# Nanobody mutations against the molecular chaperone DnaJ

Target, bacterial DnaJ: MSEAKIAQFLALKEAHPQSEMPRWTLATTYAELGRHDEAIAEFQALISMKPDYCVAYLHMGSSLLEADRPEDAIEVLEQARQLAIDQSHTAPRQEAEMLLEQAREELE

Starting nanobody (the binder, numbered sequentially along its chain): DVQLVESGGGLVQPGGSLRLSCAASESISRLIVMAWYRQGPGEQRELVAVIVSTSNTNYADSVKGRFTISRDNAKNMVYLLMSNLRPEDTAVYYCNRGSLGPWGQGTQVTVSS

Modelled complex:
Amino acid sequence: MSEAKIAQFLALKEAHPQSEMPRWTLATTYAELGRHDEAIAEFQALISMKPDYCVAYLHMGSSLLEADRPEDAIEVLEQARQLAIDQSHTAPRQEAEMLLEQAREELE
Amino acid sequence: DVQLVESGGGLVQPGGSLRLSCAASESISRLIVMAWYRQGPGEQRELVAVIVSTSNTNYADSVKGRFTISRDNAKNMVYLLMSNLRPEDTAVYYCNRGSLGPWGQGTQVTVSS
């Protein structure tokens, strides 16, 4: 079931390399499956396509924490927090702040 | 805390080339997003090119195929190779870590006018 979904969206990504939707679906599916390195790669591509995409930074930060990379997560989550402030997105801001606290605790 | 200093600008004729450099005061290996912006006279600062990690790049439509962003983490440098320059590329160019401040003084690029 998940493998068929991944195969479908890999094909859509290849056919439509400028489309955000296949990459977003792959990224979130990989993250749900615990395949965080693959999720991170897709989130990186999304950020390059839309550098002000607050939610992409937030999800990339979450995957970085799950992959035991808290220092990288802090860099990305600081970007997510600032974008959420600039764009007046209360819920993503609160989540970024919670994840930043978690990341800093992991470095202690 | 990381200071970024732009250089390599100058006066160039249309069709010419320049390479801009961005020197960092500290390691940039953990700075996942690096970007070049530009600001023309009386205009808002606009994104020109972005590099995410080592390989994910994107460009403003107006510069695609003419500009190339790259980074050298070992030298703490980010570059913008500009080719086939046009008068409308005239601007002050800034290097930054995504949209986060602080902004440097930039480097002026003037294409024959």

All structures and effects described here come from computational prediction, and real binding may differ.

## Trial 1: V52L and S53M

Combining V52L and S53M in CDR2 greatly reduced predicted binding. Binder V52 had nestled against helical target residues Q44, I47 and S48, while binder S53 only grazed Q44. The variant had no reliable placement, possibly because the larger side chains crowded that helix.

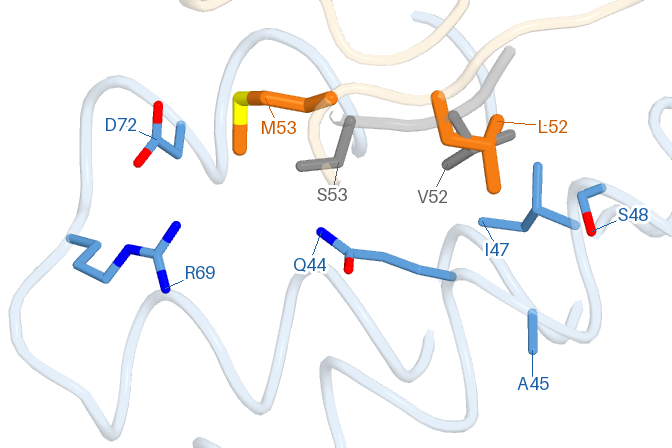
V52L and S53M overlaid on the earlier pose near target Q44, I47 and S48, with old side chains gray, new ones orange and target residues blue. Only one of the repeated predictions is pictured each time, with dashes for its possible hydrogen bonds; only those that persist from model to model count as bonds in the text.

## Trial 2: R30H and N56T

With R30H and N56T, predicted binding was much weaker. Binder R30, in CDR1, had formed salt bridges with target E71 and D72, while binder N56, in CDR2, touched target Q44. Histidine is shorter and mostly neutral, which may explain why no dependable complex emerged.

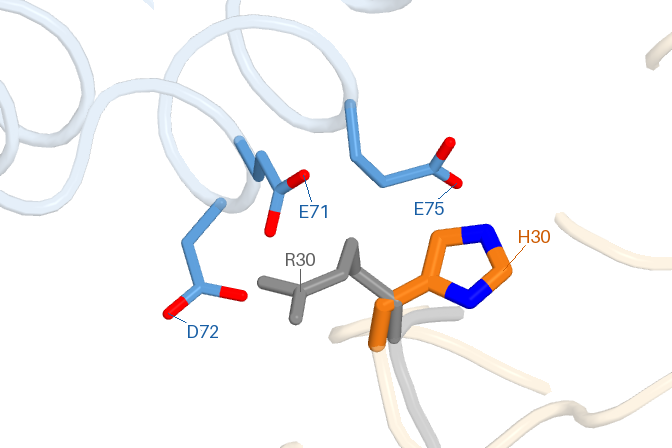
R30H overlaid on the earlier pose near target E71, D72 and E75.

## Trial 3: R30K, L31A and G98K

R30K, L31A and G98K sharply reduced predicted binding. Lysine preserved the charge at binder position 30, yet the pose became uncertain. Binder L31 and G98 (CDR3) had only brushed target E75 and Q79, respectively, and no single mutation could be blamed.

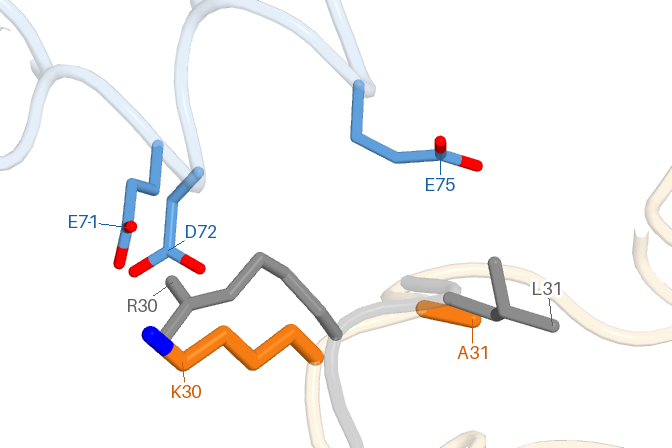
R30K and L31A overlaid on the earlier pose near target E71, D72 and E75.

## Trial 4: R30N and N56D

Predicted binding fell steeply with R30N and N56D, and no clear pose remained. The binder lost a positive charge and gained a negative one, plausibly a poor match for acidic target E71 and D72.

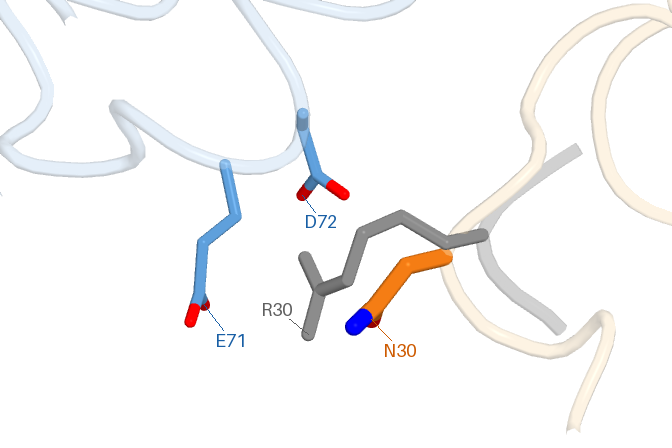
R30N near target E71 and D72.

## Trial 5: R30L and G98L

R30L with G98L also made predicted binding far weaker, leaving the arrangement unresolved. Leucine could not reproduce binder R30's salt bridges, and it added bulk where glycine had skirted target Q79. Either might have mattered.

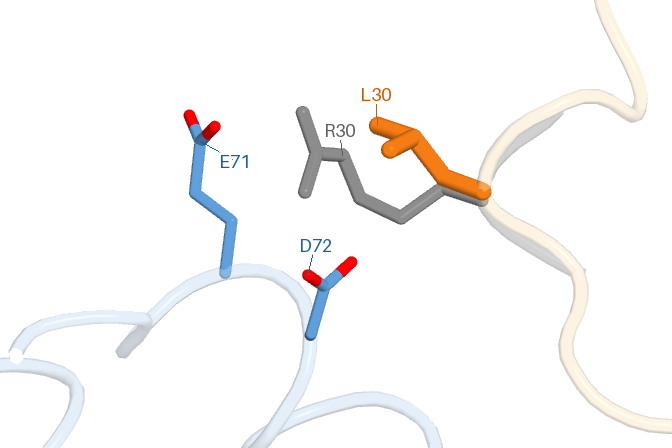
R30L overlaid on the earlier pose near target E71 and D72.

## Trial 6: I32V and G98V

I32V and G98V improved predicted binding. In CDR1, binder V32 kept isoleucine's contacts with target M60 and V76 and added Y57. Binder V98 packed against target loop residue P51, and its backbone hydrogen-bonded to target Q79. Compact hydrophobic side chains apparently suited both sites, and the pair became the running best.

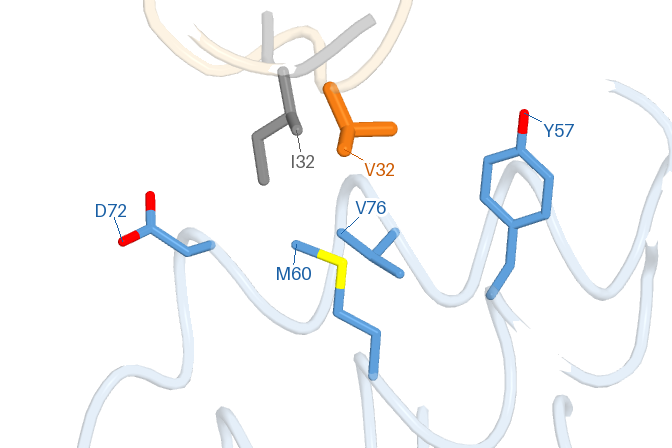
I32V near target Y57, M60 and V76.

## Trial 7: V50F, N58Y and S99G

Adding V50F, N58Y and S99G greatly weakened predicted binding. In CDR2, binder V50 had rested on target S48 and P51, and binder N58 had hydrogen-bonded to the S48 backbone. Binder S99 had grazed target Q82, L83 and D86. Aromatic rings may have fitted poorly around S48, though no trustworthy pose confirmed this.

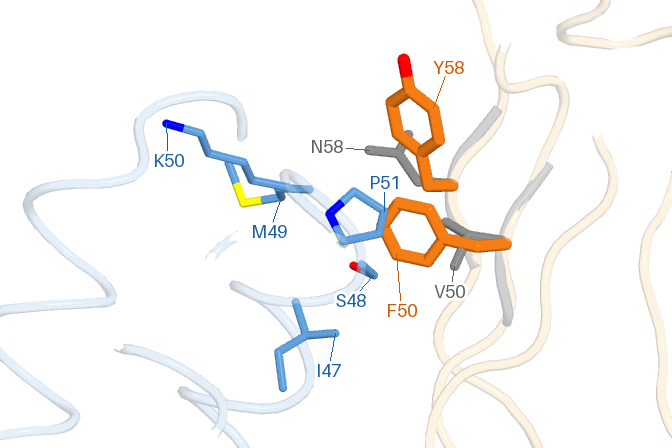
V50F and N58Y overlaid on the earlier pose near target S48 and P51.

## Trial 8: L31F and S53G

L31F and S53G left predicted binding far below the running best. The original residues had made only glancing contact with target E75 and Q44, respectively, so the contacts did not explain the loss of a defined pose.

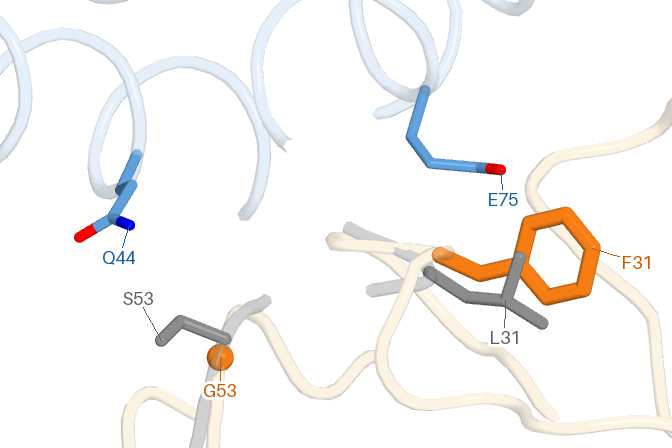
L31F and S53G overlaid on the earlier pose near target Q44 and E75.

## Trial 9: V50S and N58I

Under V50S and N58I, predicted binding was heavily reduced and docking became uncertain. Serine offered less hydrophobic surface to target P51, and isoleucine's side chain could not hydrogen-bond to target S48. With trial 7, this suggested that both shape and polarity mattered here.

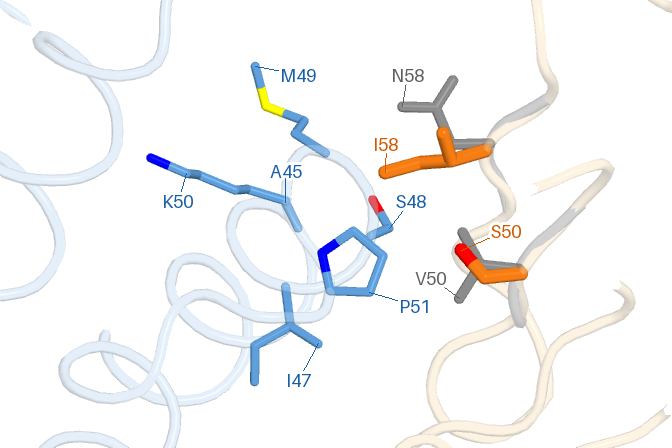
V50S and N58I overlaid on the earlier pose near target S48 and P51.

## Trial 10: V98L, S99Y and L100Q

The CDR3 mutations V98L, S99Y and L100Q gave much weaker predicted binding. Binder V98 had packed against target P51, and binder L100 against target Q79 and Q82. Extra bulk or the loss of leucine's nonpolar surface at 100 may have unsettled the loop, since no convincing pose survived.

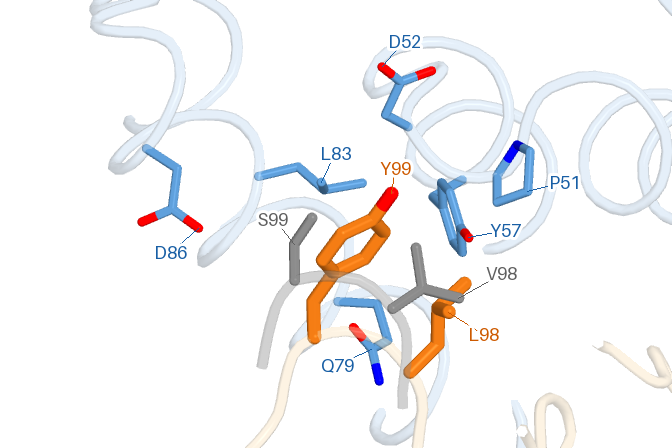
V98L and S99Y near target P51, Q79 and D86.

## Trial 11: S53K and N56K

S53K and N56K caused a large reduction in predicted binding. Small polar residues beside target Q44 gave way to long, positive ones. Their combined charge near target R69 might have been unfavorable, but the pose was too uncertain to tell.

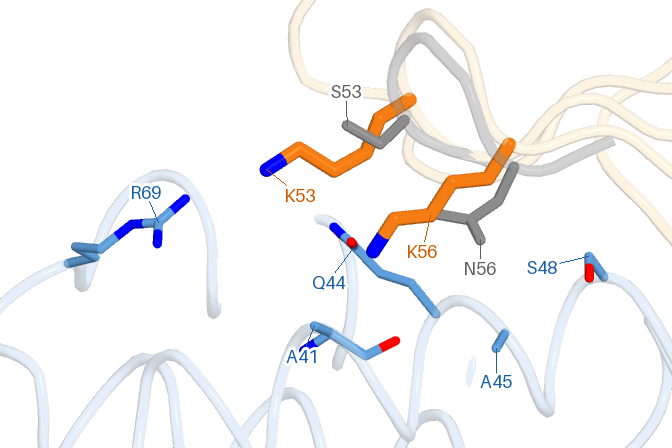
S53K and N56K overlaid on the earlier pose near target Q44 and R69.

## Trial 12: S53R and N56D

Predicted binding was stronger with S53R and N56D. Binder R53 packed against target Q44 and formed salt bridges with target D72 and E75, while binder D56 added a hydrogen bond to Q44. Binder V32, V33 and R97 gained contacts with target Q79. These gains apparently outweighed losses that included R97's salt bridge to E75, and both mutations entered the running best.

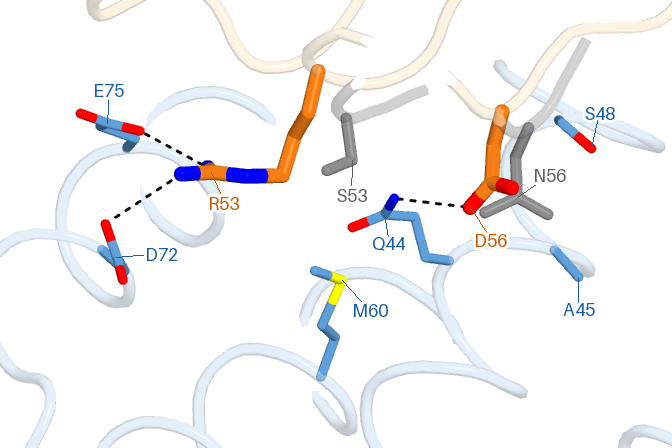
S53R and N56D near target Q44, D72 and E75.

## Trial 13: S29K, M34L and S99R

S29K, M34L and S99R improved predicted binding and were carried forward. Where serine had made only light contact, binder R99 hydrogen-bonded to target Q82 and formed a salt bridge with target D86. Binder K29 and L34 made no persistent target contact, so arginine was the likeliest contributor, although it was not tested alone.

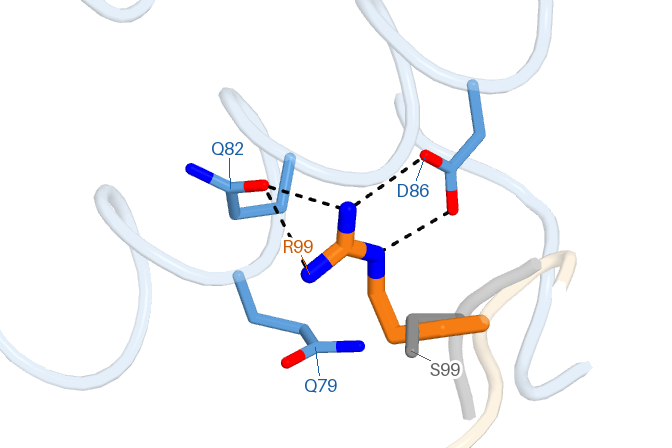
S99R near target Q79, Q82 and D86.

## Trial 14: V32L and R97T

After V32L and R97T, predicted binding was far weaker. Binder L32 kept contact with target V76 but exchanged E75 for Y57. Binder T97 retained the backbone hydrogen bond to target Q79, while binder R99 stopped packing against target D86. These modest shifts did not explain so large a drop, though removing a positive charge near an acidic surface may have contributed.

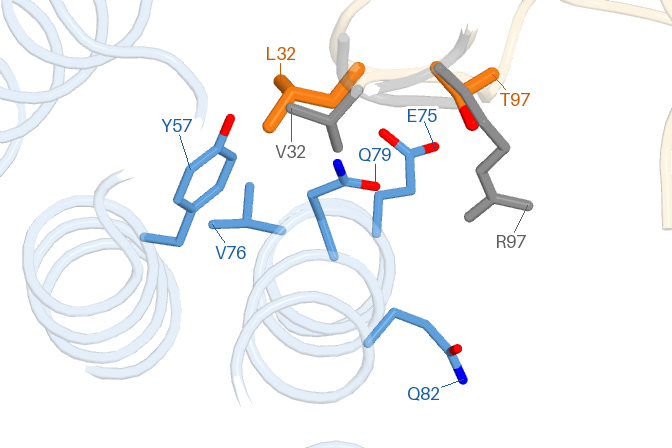
V32L and R97T near target Y57, E75, V76 and Q79.

## Trial 15: V32I and R99P

V32I with R99P severely reduced predicted binding and left no credible pose. Isoleucine had been tolerated in the starting binder, making proline the likelier cause. It could not replace arginine's polar bonds to target Q82 and D86, and it restricts the backbone.

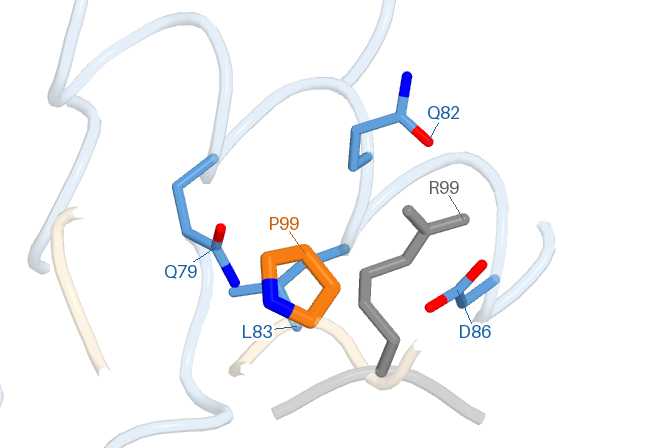
R99P overlaid on the earlier pose near target Q82 and D86.

## Trial 16: N58Y and L100Y

Predicted binding became much weaker with N58Y and L100Y. Binder N58 had hydrogen-bonded to the backbone of target S48, and binder L100 by now packed against target D86 and hydrogen-bonded to it through its backbone. The tyrosines may have disturbed either fit, as the binder no longer docked consistently.

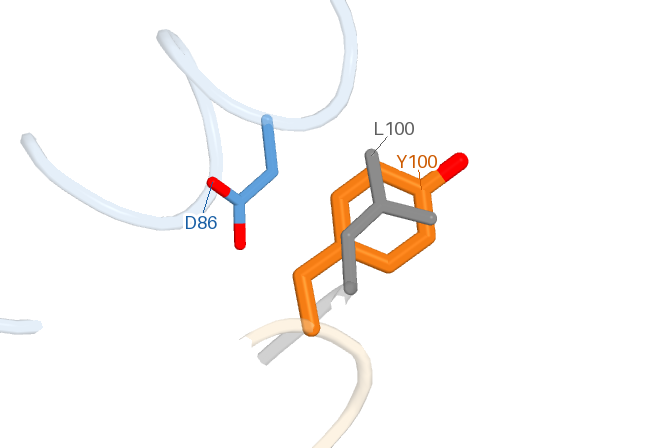
L100Y overlaid on the earlier pose near target D86.

## Trial 17: R53S and D56T

R53S and D56T strengthened predicted binding, giving a new running best. Binder S53 kept a hydrogen bond to target Q44, and binder T56 packed against it. Arginine's salt bridges to target D72 and E75 disappeared, as did its proximity to the like-charged target R69. Binder V32 and V33 regained target Y57, although binder R99 loosened its hold on target Q82 and D86. Less repulsion and better packing may have outweighed the lost bonds.

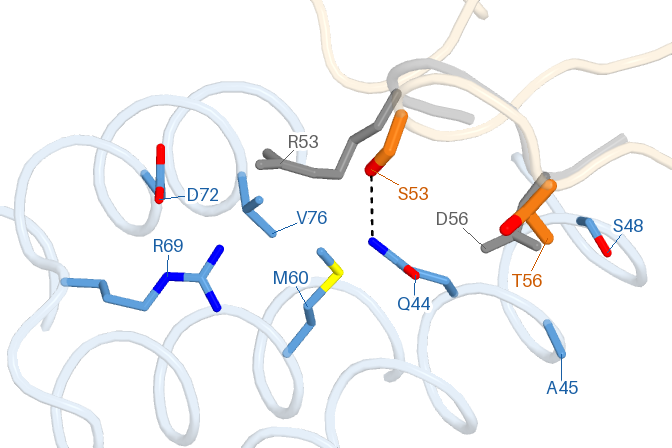
R53S and D56T near target Q44, R69 and D72.

## What the predictions favor against DnaJ

Trial 17 gave the best design, with a confidently modelled interface and far stronger predicted binding than the start. It carried S29K, I32V, M34L, N56T, G98V and S99R.

Final nanobody: DVQLVESGGGLVQPGGSLRLSCAASESIKRLVVLAWYRQGPGEQRELVAVIVSTSTTNYADSVKGRFTISRDNAKNMVYLLMSNLRPEDTAVYYCNRVRLGPWGQGTQVTVSS

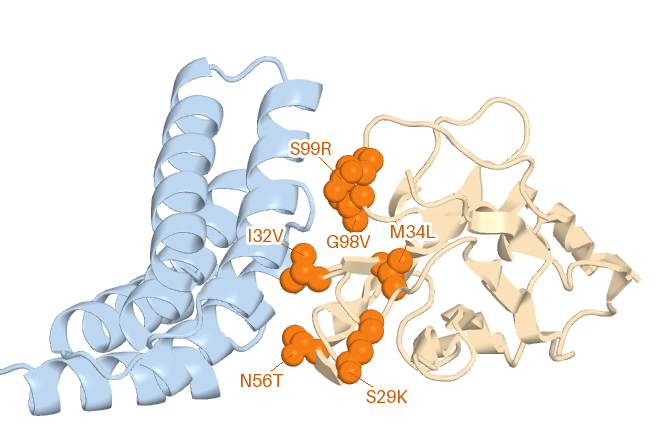
The final complex, with the target pale blue, the binder pale orange and side chains differing from the start as orange spheres.

The predictions favored compact hydrophobic side chains at the heart of the interface. Binder V32 and V33 covered the patch formed by target Y57, V76 and Q79. Binder L47, V50 and V98 met target P51, and binder V52 lay against target Q44, I47 and S48.

Around these, they favored small polar residues in CDR2: binder S53 and T56 at target Q44, and binder N58 at the backbone of target S48. In CDR3, binder R97 and V98 bonded to target Q79 through their backbones, R99 engaged target Q79 and Q82, and L100 met target D86. Binder R30, which ended against target E75, also appeared worth keeping.

The predictions disfavored variants that replaced binder R30, V50, V52, N58, R97 or L100, or introduced leucine at 32 or 98, proline at 99, or lysines at both 53 and 56. Because mutations always came in groups, these cautions apply to the combinations tried: N56T and N56D each appeared in both weakened and improved designs.